User: The target is a MerR family transcriptional regulator from Flavobacteriaceae, and the site is a helical surface on it. The binder is a 64-residue minibinder.

Target sequence: MKTISVHQFCAHYDVPQSFVDSLCSFELIEIIVIESTKHIQIQDINRIERLMRMHYELNVNFEGLDIINNLIDQISTLQVDVAFLKNRIEFFE

Starting binder: SMKYTRTYVAEFPEDVTVDEIKEEITKTVKQLADNERFLGFKVVKKGGKVFLIVFTEVEEDDNN

Computed backbone of the complex, before any changes:
Amino acid sequence: MKTISVHQFCAHYDVPQSFVDSLCSFELIEIIVIESTKHIQIQDINRIERLMRMHYELNVNFEGLDIINNLIDQISTLQVDVAFLKNRIEFFE
Amino acid sequence: SMKYTRTYVAEFPEDVTVDEIKEEITKTVKQLADNERFLGFKVVKKGGKVFLIVFTEVEEDDNN
Repeated sequence: MKTISVHQFCAHYDVPQSFVDSLCSFELIEIIVIESTKHIQIQDINRIERLMRMHYELNVNFEGLDIINNLIDQISTLQVDVAFLKNRIEFFE
Repeated sequence: SMKYTRTYVAEFPEDVTVDEIKEEITKTVKQLADNERFLGFKVVKKGGKVFLIVFTEVEEDDNN
């Protein structure tokens, strides 16, 4: 499992730690503790970058980020379901 | 803009379930960057293993 500390993440992206804390409070990311230090999983970086752009560049509040993230998750699930259906159709043709 | 295809490969034991494969595809799709989109997948049985191949398209701006 690959991670980056919250401190390193905030320094790299030039965002306050309160931004990460808010994402966590809305359950938009999972923070893990390694040796008493807060870490972010690398697999979440692309999603966090998206949320960061929406918040800072488009002025979306955290409630809006929560709604958008849930809609994106729903779309992702539907895209996978469609791919499974397409594979079944190709099998019977 | 410039587009190209990317692949993600996961290996499973022969007794993998459809639900486990679906879960792995969904996990991959949820982690894609904003400039990357899911195209589809293939499952291949080879050598007593099951391989999942996920296809995506990456779109990059010509100015970067």

How do they meet?

Expert: The binder's first helix lies along target D73, S76, V80, D81 and F84. Its end and the following loop reach target Q43, N46, R50 and R53, while its second strand covers target Q79, A83, F84 and N87. All structures and outcomes here come from comparing computer predictions of the interface, not from measurements. Each mutant is built on the best binder so far, the working design, and judged against it.

User: Binder K22, in the first helix, forms a salt bridge with target D81 and rests against F84. What does K22M do?

Expert: Computed binding goes down sharply, and the model finds no reliable placement for the binder. Methionine keeps a long, greasy chain but has no charged tip, so the likely cost is leaving target D81 without a polar partner.

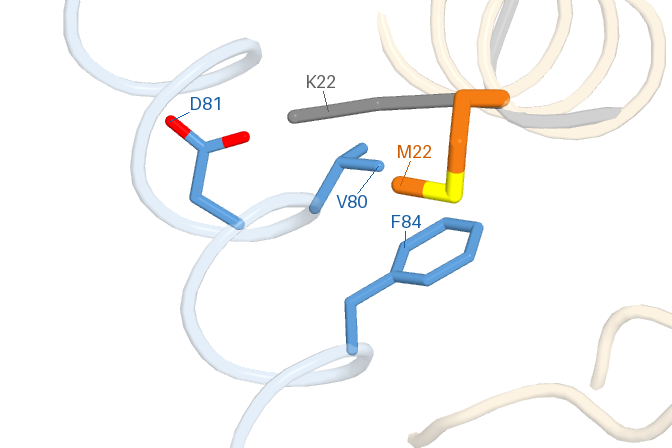
K22M overlaid on the earlier pose, with the old side chain gray, the new one orange, and target V80, D81 and F84 blue. In every panel, a dashed line is a polar contact in that particular model; the text follows the consensus of the predictions, so the two can differ.

User: Binder T26, a turn along the helix, only grazes target T77 and V80. What about T26V?

Expert: It scores about level with the working design, so T26 stays. Valine swaps a hydroxyl for a methyl and settles against target V80, but that contact apparently adds little.

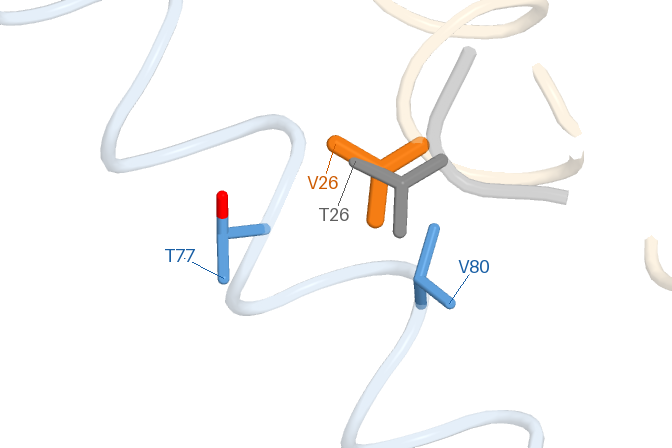
T26V beside target T77 and V80.

User: K22F/F41E changes the partner of target D81 along with a strand residue that covers target A83, F84 and N87. How does it fare?

Expert: This mutant is predicted to bind far worse, with no dependable pose. It removes the salt bridge and puts an acid where a ring covered a largely nonpolar patch. Either could be responsible.

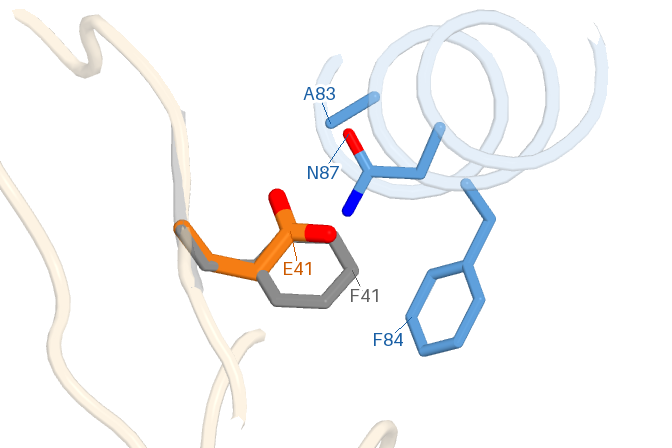
F41E overlaid on the earlier pose, near target A83, F84 and N87.

User: Binder K27 brushes target Q43, while loop residue D34 lies against target R50 and pairs with the charges of R50 and R53. What happens with K27E/D34E?

Expert: Computed binding goes up, and both edits enter the working design. Binder E27 has no lasting target contact, and E34 keeps a salt bridge to target R53. The longer acid may reach that arginine more comfortably, or the added negative charge may suit this basic patch, but the two edits cannot be separated.

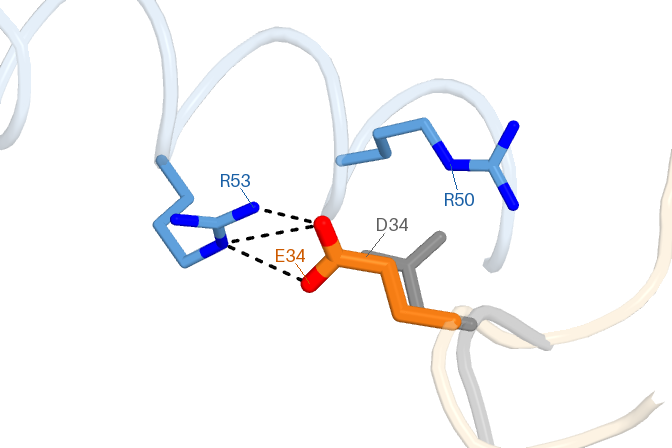
D34E with target R50 and R53.

User: And K22D/V29F? Binder K22 pairs with target D81, and helix residue V29 sits against target S76.

Expert: By the model, it is much less likely to bind, and its placement is uncertain. Aspartate would face target D81 with a like charge, and phenylalanine may be too bulky where the helices meet.

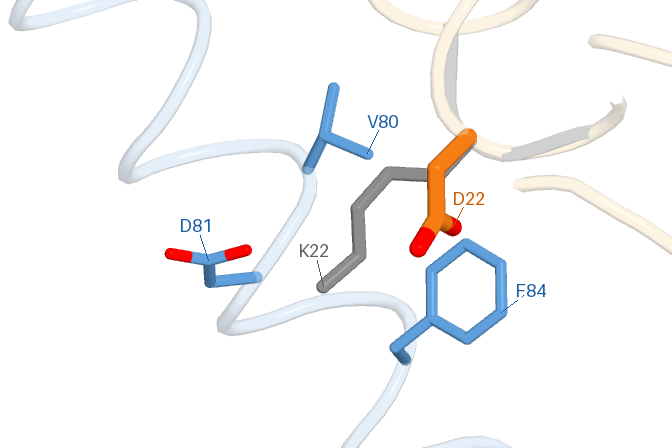
K22D overlaid on the earlier pose, near target V80, D81 and F84.

User: V29T/F38V alters that same valine and strand residue F38, which lies on target Q79 and A83. What is the result?

Expert: It scores far below the working design, and no convincing complex emerges. Shrinking the ring probably leaves a gap, while threonine makes the helix contact more polar. Their shares of the loss are unknown.

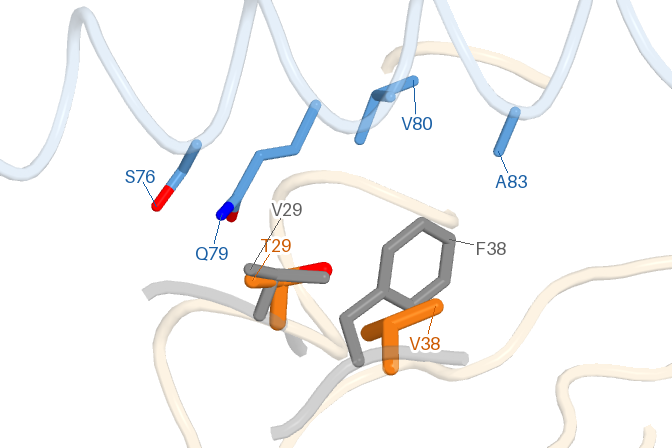
V29T/F38V with target S76, Q79, V80 and A83.

User: What if K22Q alone replaces the lysine that touches target D81 and F84?

Expert: The mutant is predicted to bind worse and is set aside. Glutamine still leans on target F84 and hydrogen bonds to D81. In this background, a neutral hydrogen bond seems an incomplete substitute for the salt bridge.

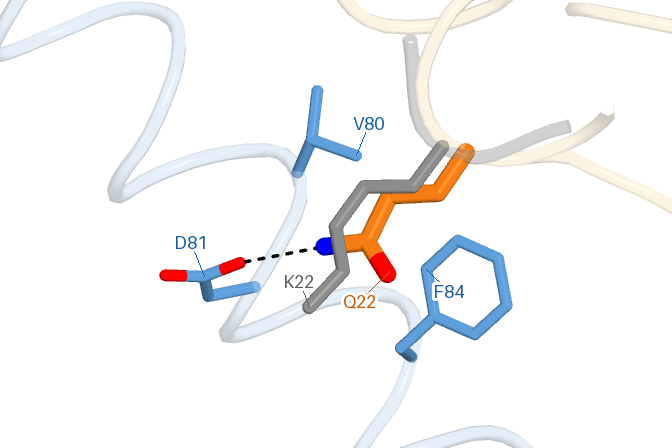
K22Q beside target V80, D81 and F84.

User: And K22R, at the same contact with target D81 and F84?

Expert: Computed binding is essentially unchanged, so lysine stays. Arginine preserves both the salt bridge and the packing. Together, the single edits suggest that this position suits a long side chain whose tip can donate a hydrogen bond to target D81.

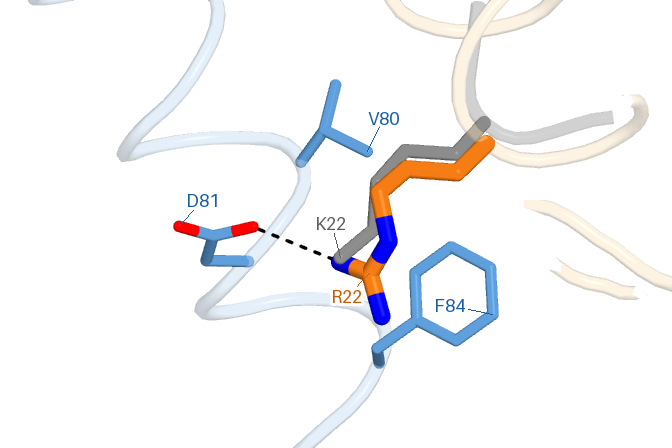
K22R beside target V80, D81 and F84.

User: Binder I25 sits in the helix against target V80 and F84. How does I25T do?

Expert: It scores above the working design and replaces it. Threonine still touches both residues. Elsewhere, binder I21 gains packing against target F84, K22 against D81, and T26 against T77. Binder F41 loses a backbone hydrogen bond to target N87, and binder V43 leaves target F91. The smaller side chain may let the helix settle closer, at some expense to the strand.

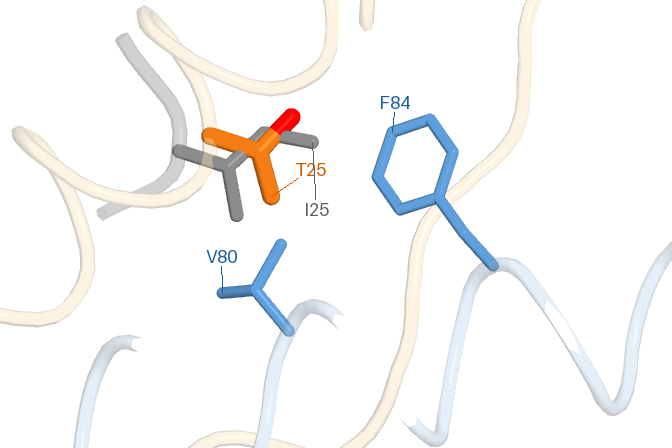
I25T against target V80 and F84.

User: Binder V18, early in the helix, also touches target F84. What does V18I change?

Expert: Predicted binding holds about steady, and valine is retained. Isoleucine meets the same ring, so its extra carbon seems to offer nothing further.

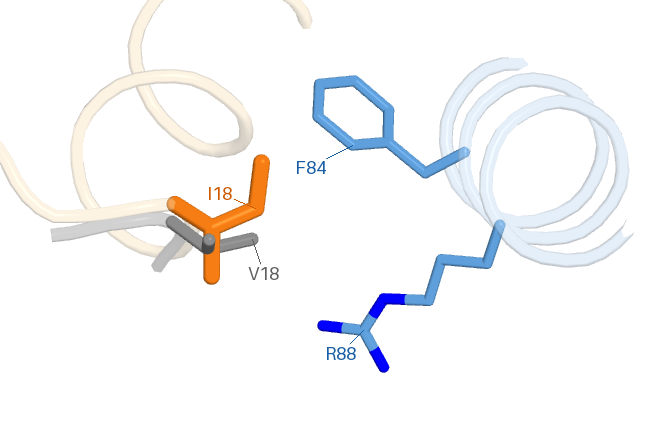
V18I near target F84 and R88.

User: Binder Q31 touches target Q43 and has a backbone hydrogen bond with N46. Binder F38 covers target Q79, V80 and A83, and F41 covers target A83, F84 and N87. What about Q31E/F38D/F41V?

Expert: Computed binding drops steeply, leaving no trustworthy pose. Trading both strand rings for an acid and a small branched residue plausibly strips away much of the nonpolar contact, though Q31E may contribute too.

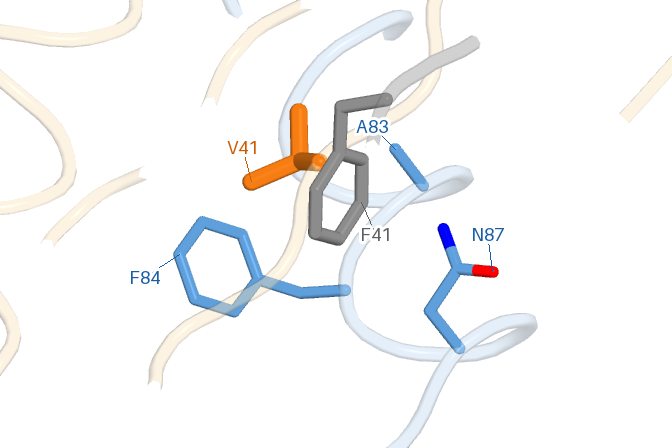
F41V with target A83, F84 and N87.

User: K22Q/G40S/K49G changes the lysine at target D81 and F84, plus residues in the second and third strands that have no regular target contact. How does it compare?

Expert: This mutant is predicted to bind better, and all three edits carry forward. Binder Q22 hydrogen bonds to target D81 and rests on F84, while binder S40 and G49 make no persistent contact. The contacts do not explain the gain. K22Q alone scores below lysine in the earlier background, so the strand edits or the presence of T25 may matter.

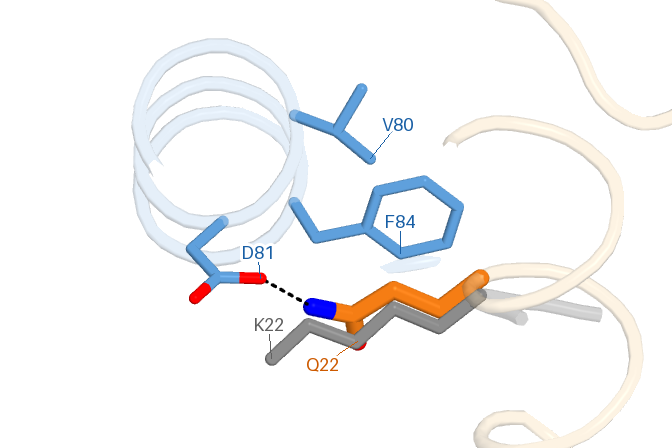
K22Q with target V80, D81 and F84.

User: Binder loop residue V16 skims target F91 and F92, V18 now touches target F84, I89 and F92, and loop residue A33 meets target N46. What does V16M/V18H/A33R do?

Expert: It scores far below the working design, and the binder shifts. M16 has no stable contact, and H18 lies against target F84, F91 and F92. R33 touches target I72 and hydrogen bonds to S76 and Q79, with a backbone hydrogen bond to R50. Binder E34 gains a salt bridge with target R47 but approaches the like charge of D73, while binder V29 loses target S76 and Q31 loses target Q43 and N46. The new contacts apparently cannot make up for the disturbed fit.

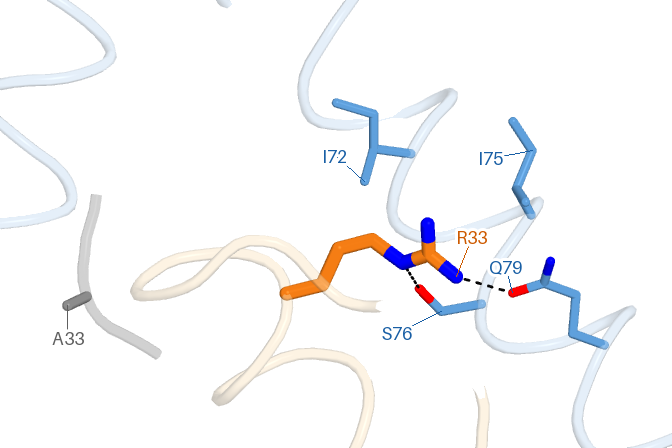
A33R near target I72, I75, S76 and Q79, with the old binder overlaid on the new pose.

User: Helix residue I21 of the binder contacts target F84 and F91. What happens with I21E?

Expert: The model makes it more likely to bind, so it becomes the working design. Glutamate keeps the contact with target F84 but not F91. Its carbon stem may cover the ring while its charge stays in water, though the contacts alone do not account for the improvement.

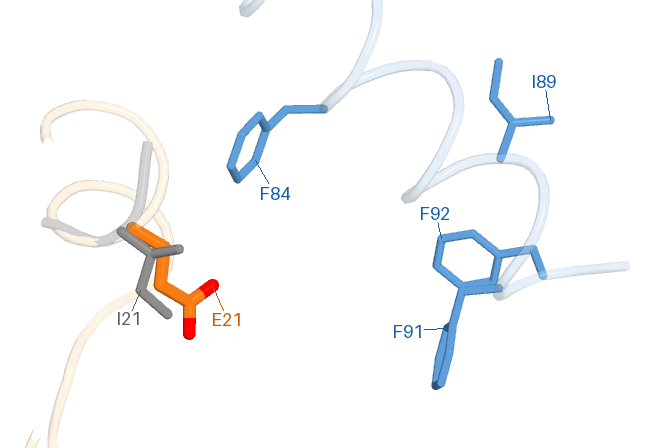
I21E with target F84, I89, F91 and F92.

User: Binder T26 now rests on target T77 and V80, and K30 lies against target D73. How about T26V/K30Q?

Expert: Computed binding falls a long way, and the model cannot place the binder with confidence. Losing a positive charge near target D73 is a plausible cause, since T26V alone is neutral in the starting design. However, T26 is now more engaged, so neither edit can be singled out.

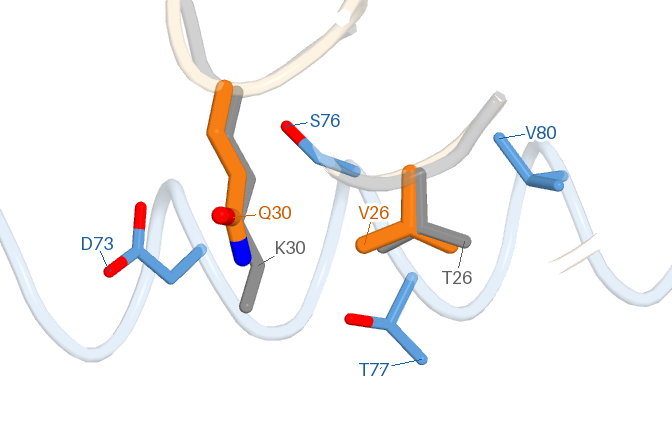
T26V/K30Q overlaid on the earlier pose, near target D73, S76, T77 and V80.

User: Binder E34 touches target R50 and pairs with R53, E36 has no consistent contact, and F41 covers target A83, F84 and N87. What follows from E34K/E36P/F41M?

Expert: The mutant is predicted to bind much worse and has no settled pose. Lysine would face two arginines, proline could distort the second strand, and methionine lacks the broad face of a ring. Any of these might hurt.

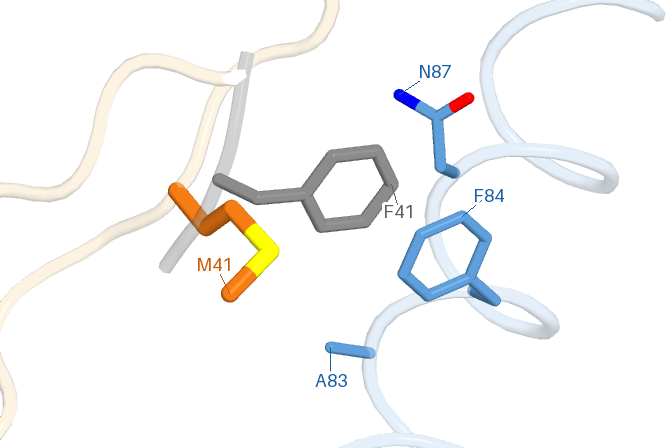
F41M overlaid on the earlier pose, beside target A83, F84 and N87.

User: Q31Y changes the end of the binder helix, where glutamine meets target Q43 and N46. What is predicted?

Expert: Binding becomes far less likely, by the model, with no reliable arrangement of the two chains. A backbone hydrogen bond does not itself require glutamine, so the trouble may be fitting a large, rigid ring beside target Q43.

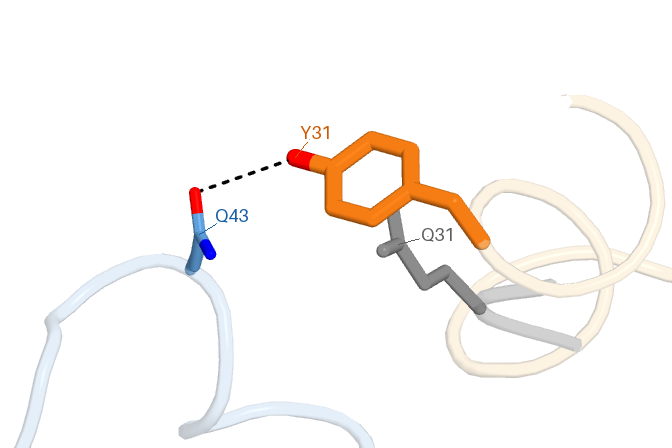
Q31Y beside target Q43.

User: Binder loop residue L32 lightly touches target N46 and R50, E34 pairs with target R53, and F38 covers target Q79, V80 and A83. How does L32V/E34M/F38L fare?

Expert: It scores far below the working design, without a clear pose. Methionine cannot form the salt bridge, leucine may fill the ring's space poorly, and valine could reshape the loop.

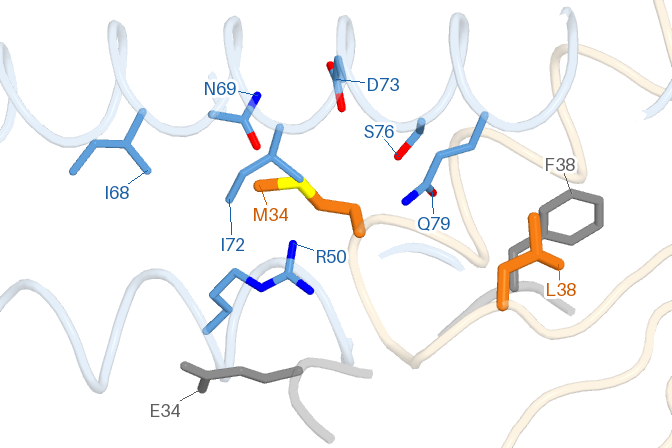
E34M/F38L overlaid on the earlier pose, with target residues including R50, I72, S76 and Q79.

User: And L32Y/E34Y/F38W, with large aromatics at those same contacts?

Expert: Computed binding again goes down heavily, and the placement is unresolved. The larger rings may crowd the interface. Every mutant that removes the acid at binder position 34 fares badly, which hints that the charge matters, although each carries other edits.

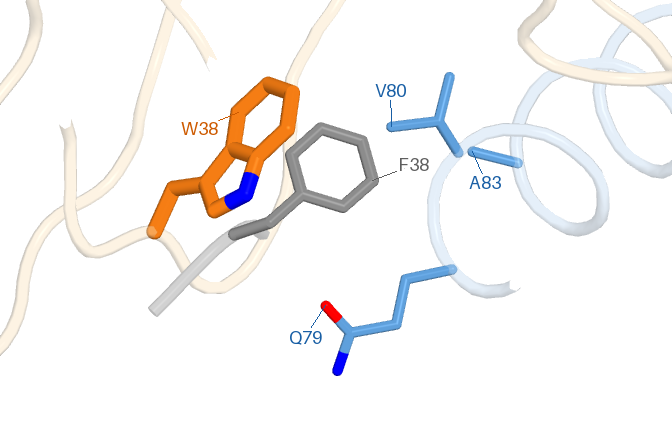
F38W overlaid on the earlier pose, near target Q79, V80 and A83.

User: Which design is best overall?

Expert: It is the one carrying I21E/K22Q/I25T/K27E/D34E/G40S/K49G. It is predicted to bind far better than the start, and its interface is modelled with confidence.

Final binder: SMKYTRTYVAEFPEDVTVDEEQEETTETVKQLAENERFLSFKVVKKGGGVFLIVFTEVEEDDNN

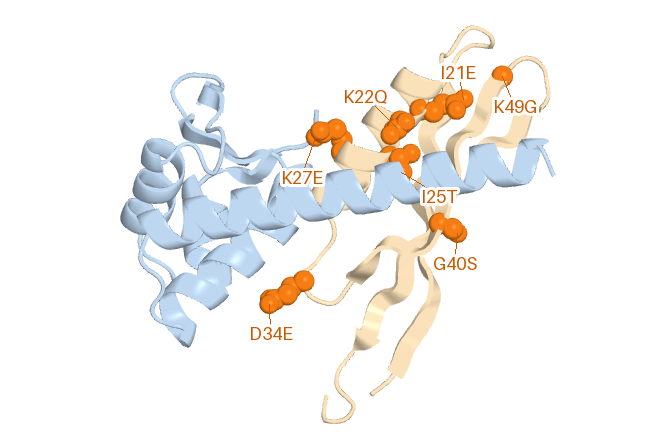
The final complex, with the target pale blue, the binder pale orange, and side chains that differ from the start as orange spheres.

User: What does this target want from a binder?

Expert: The predictions favor a helix and a strand that together cover target V80, A83 and F84. On the binder helix, that means valine or isoleucine at 18, glutamate over isoleucine at 21, threonine over isoleucine at 25, and compact residues at 26 and 29. Position 22 calls for a long polar partner for target D81: lysine, arginine or, in the final combination, glutamine. On the strand, the best design keeps phenylalanine at 38 and 41, though replacements there come only alongside other edits.

Toward the other end, the predictions favor keeping binder K30 by target D73, Q31 by target Q43 and N46, a small residue at 33, and an acid at 34 facing target R50 and R53. The clearest things to avoid are methionine at 22 and tyrosine at 31, each of which sharply lowers computed binding alone. The combined mutants also argue, less directly, against acids at 22, 38 or 41, bulk at 29 or 33, and losing the negative charge at 34.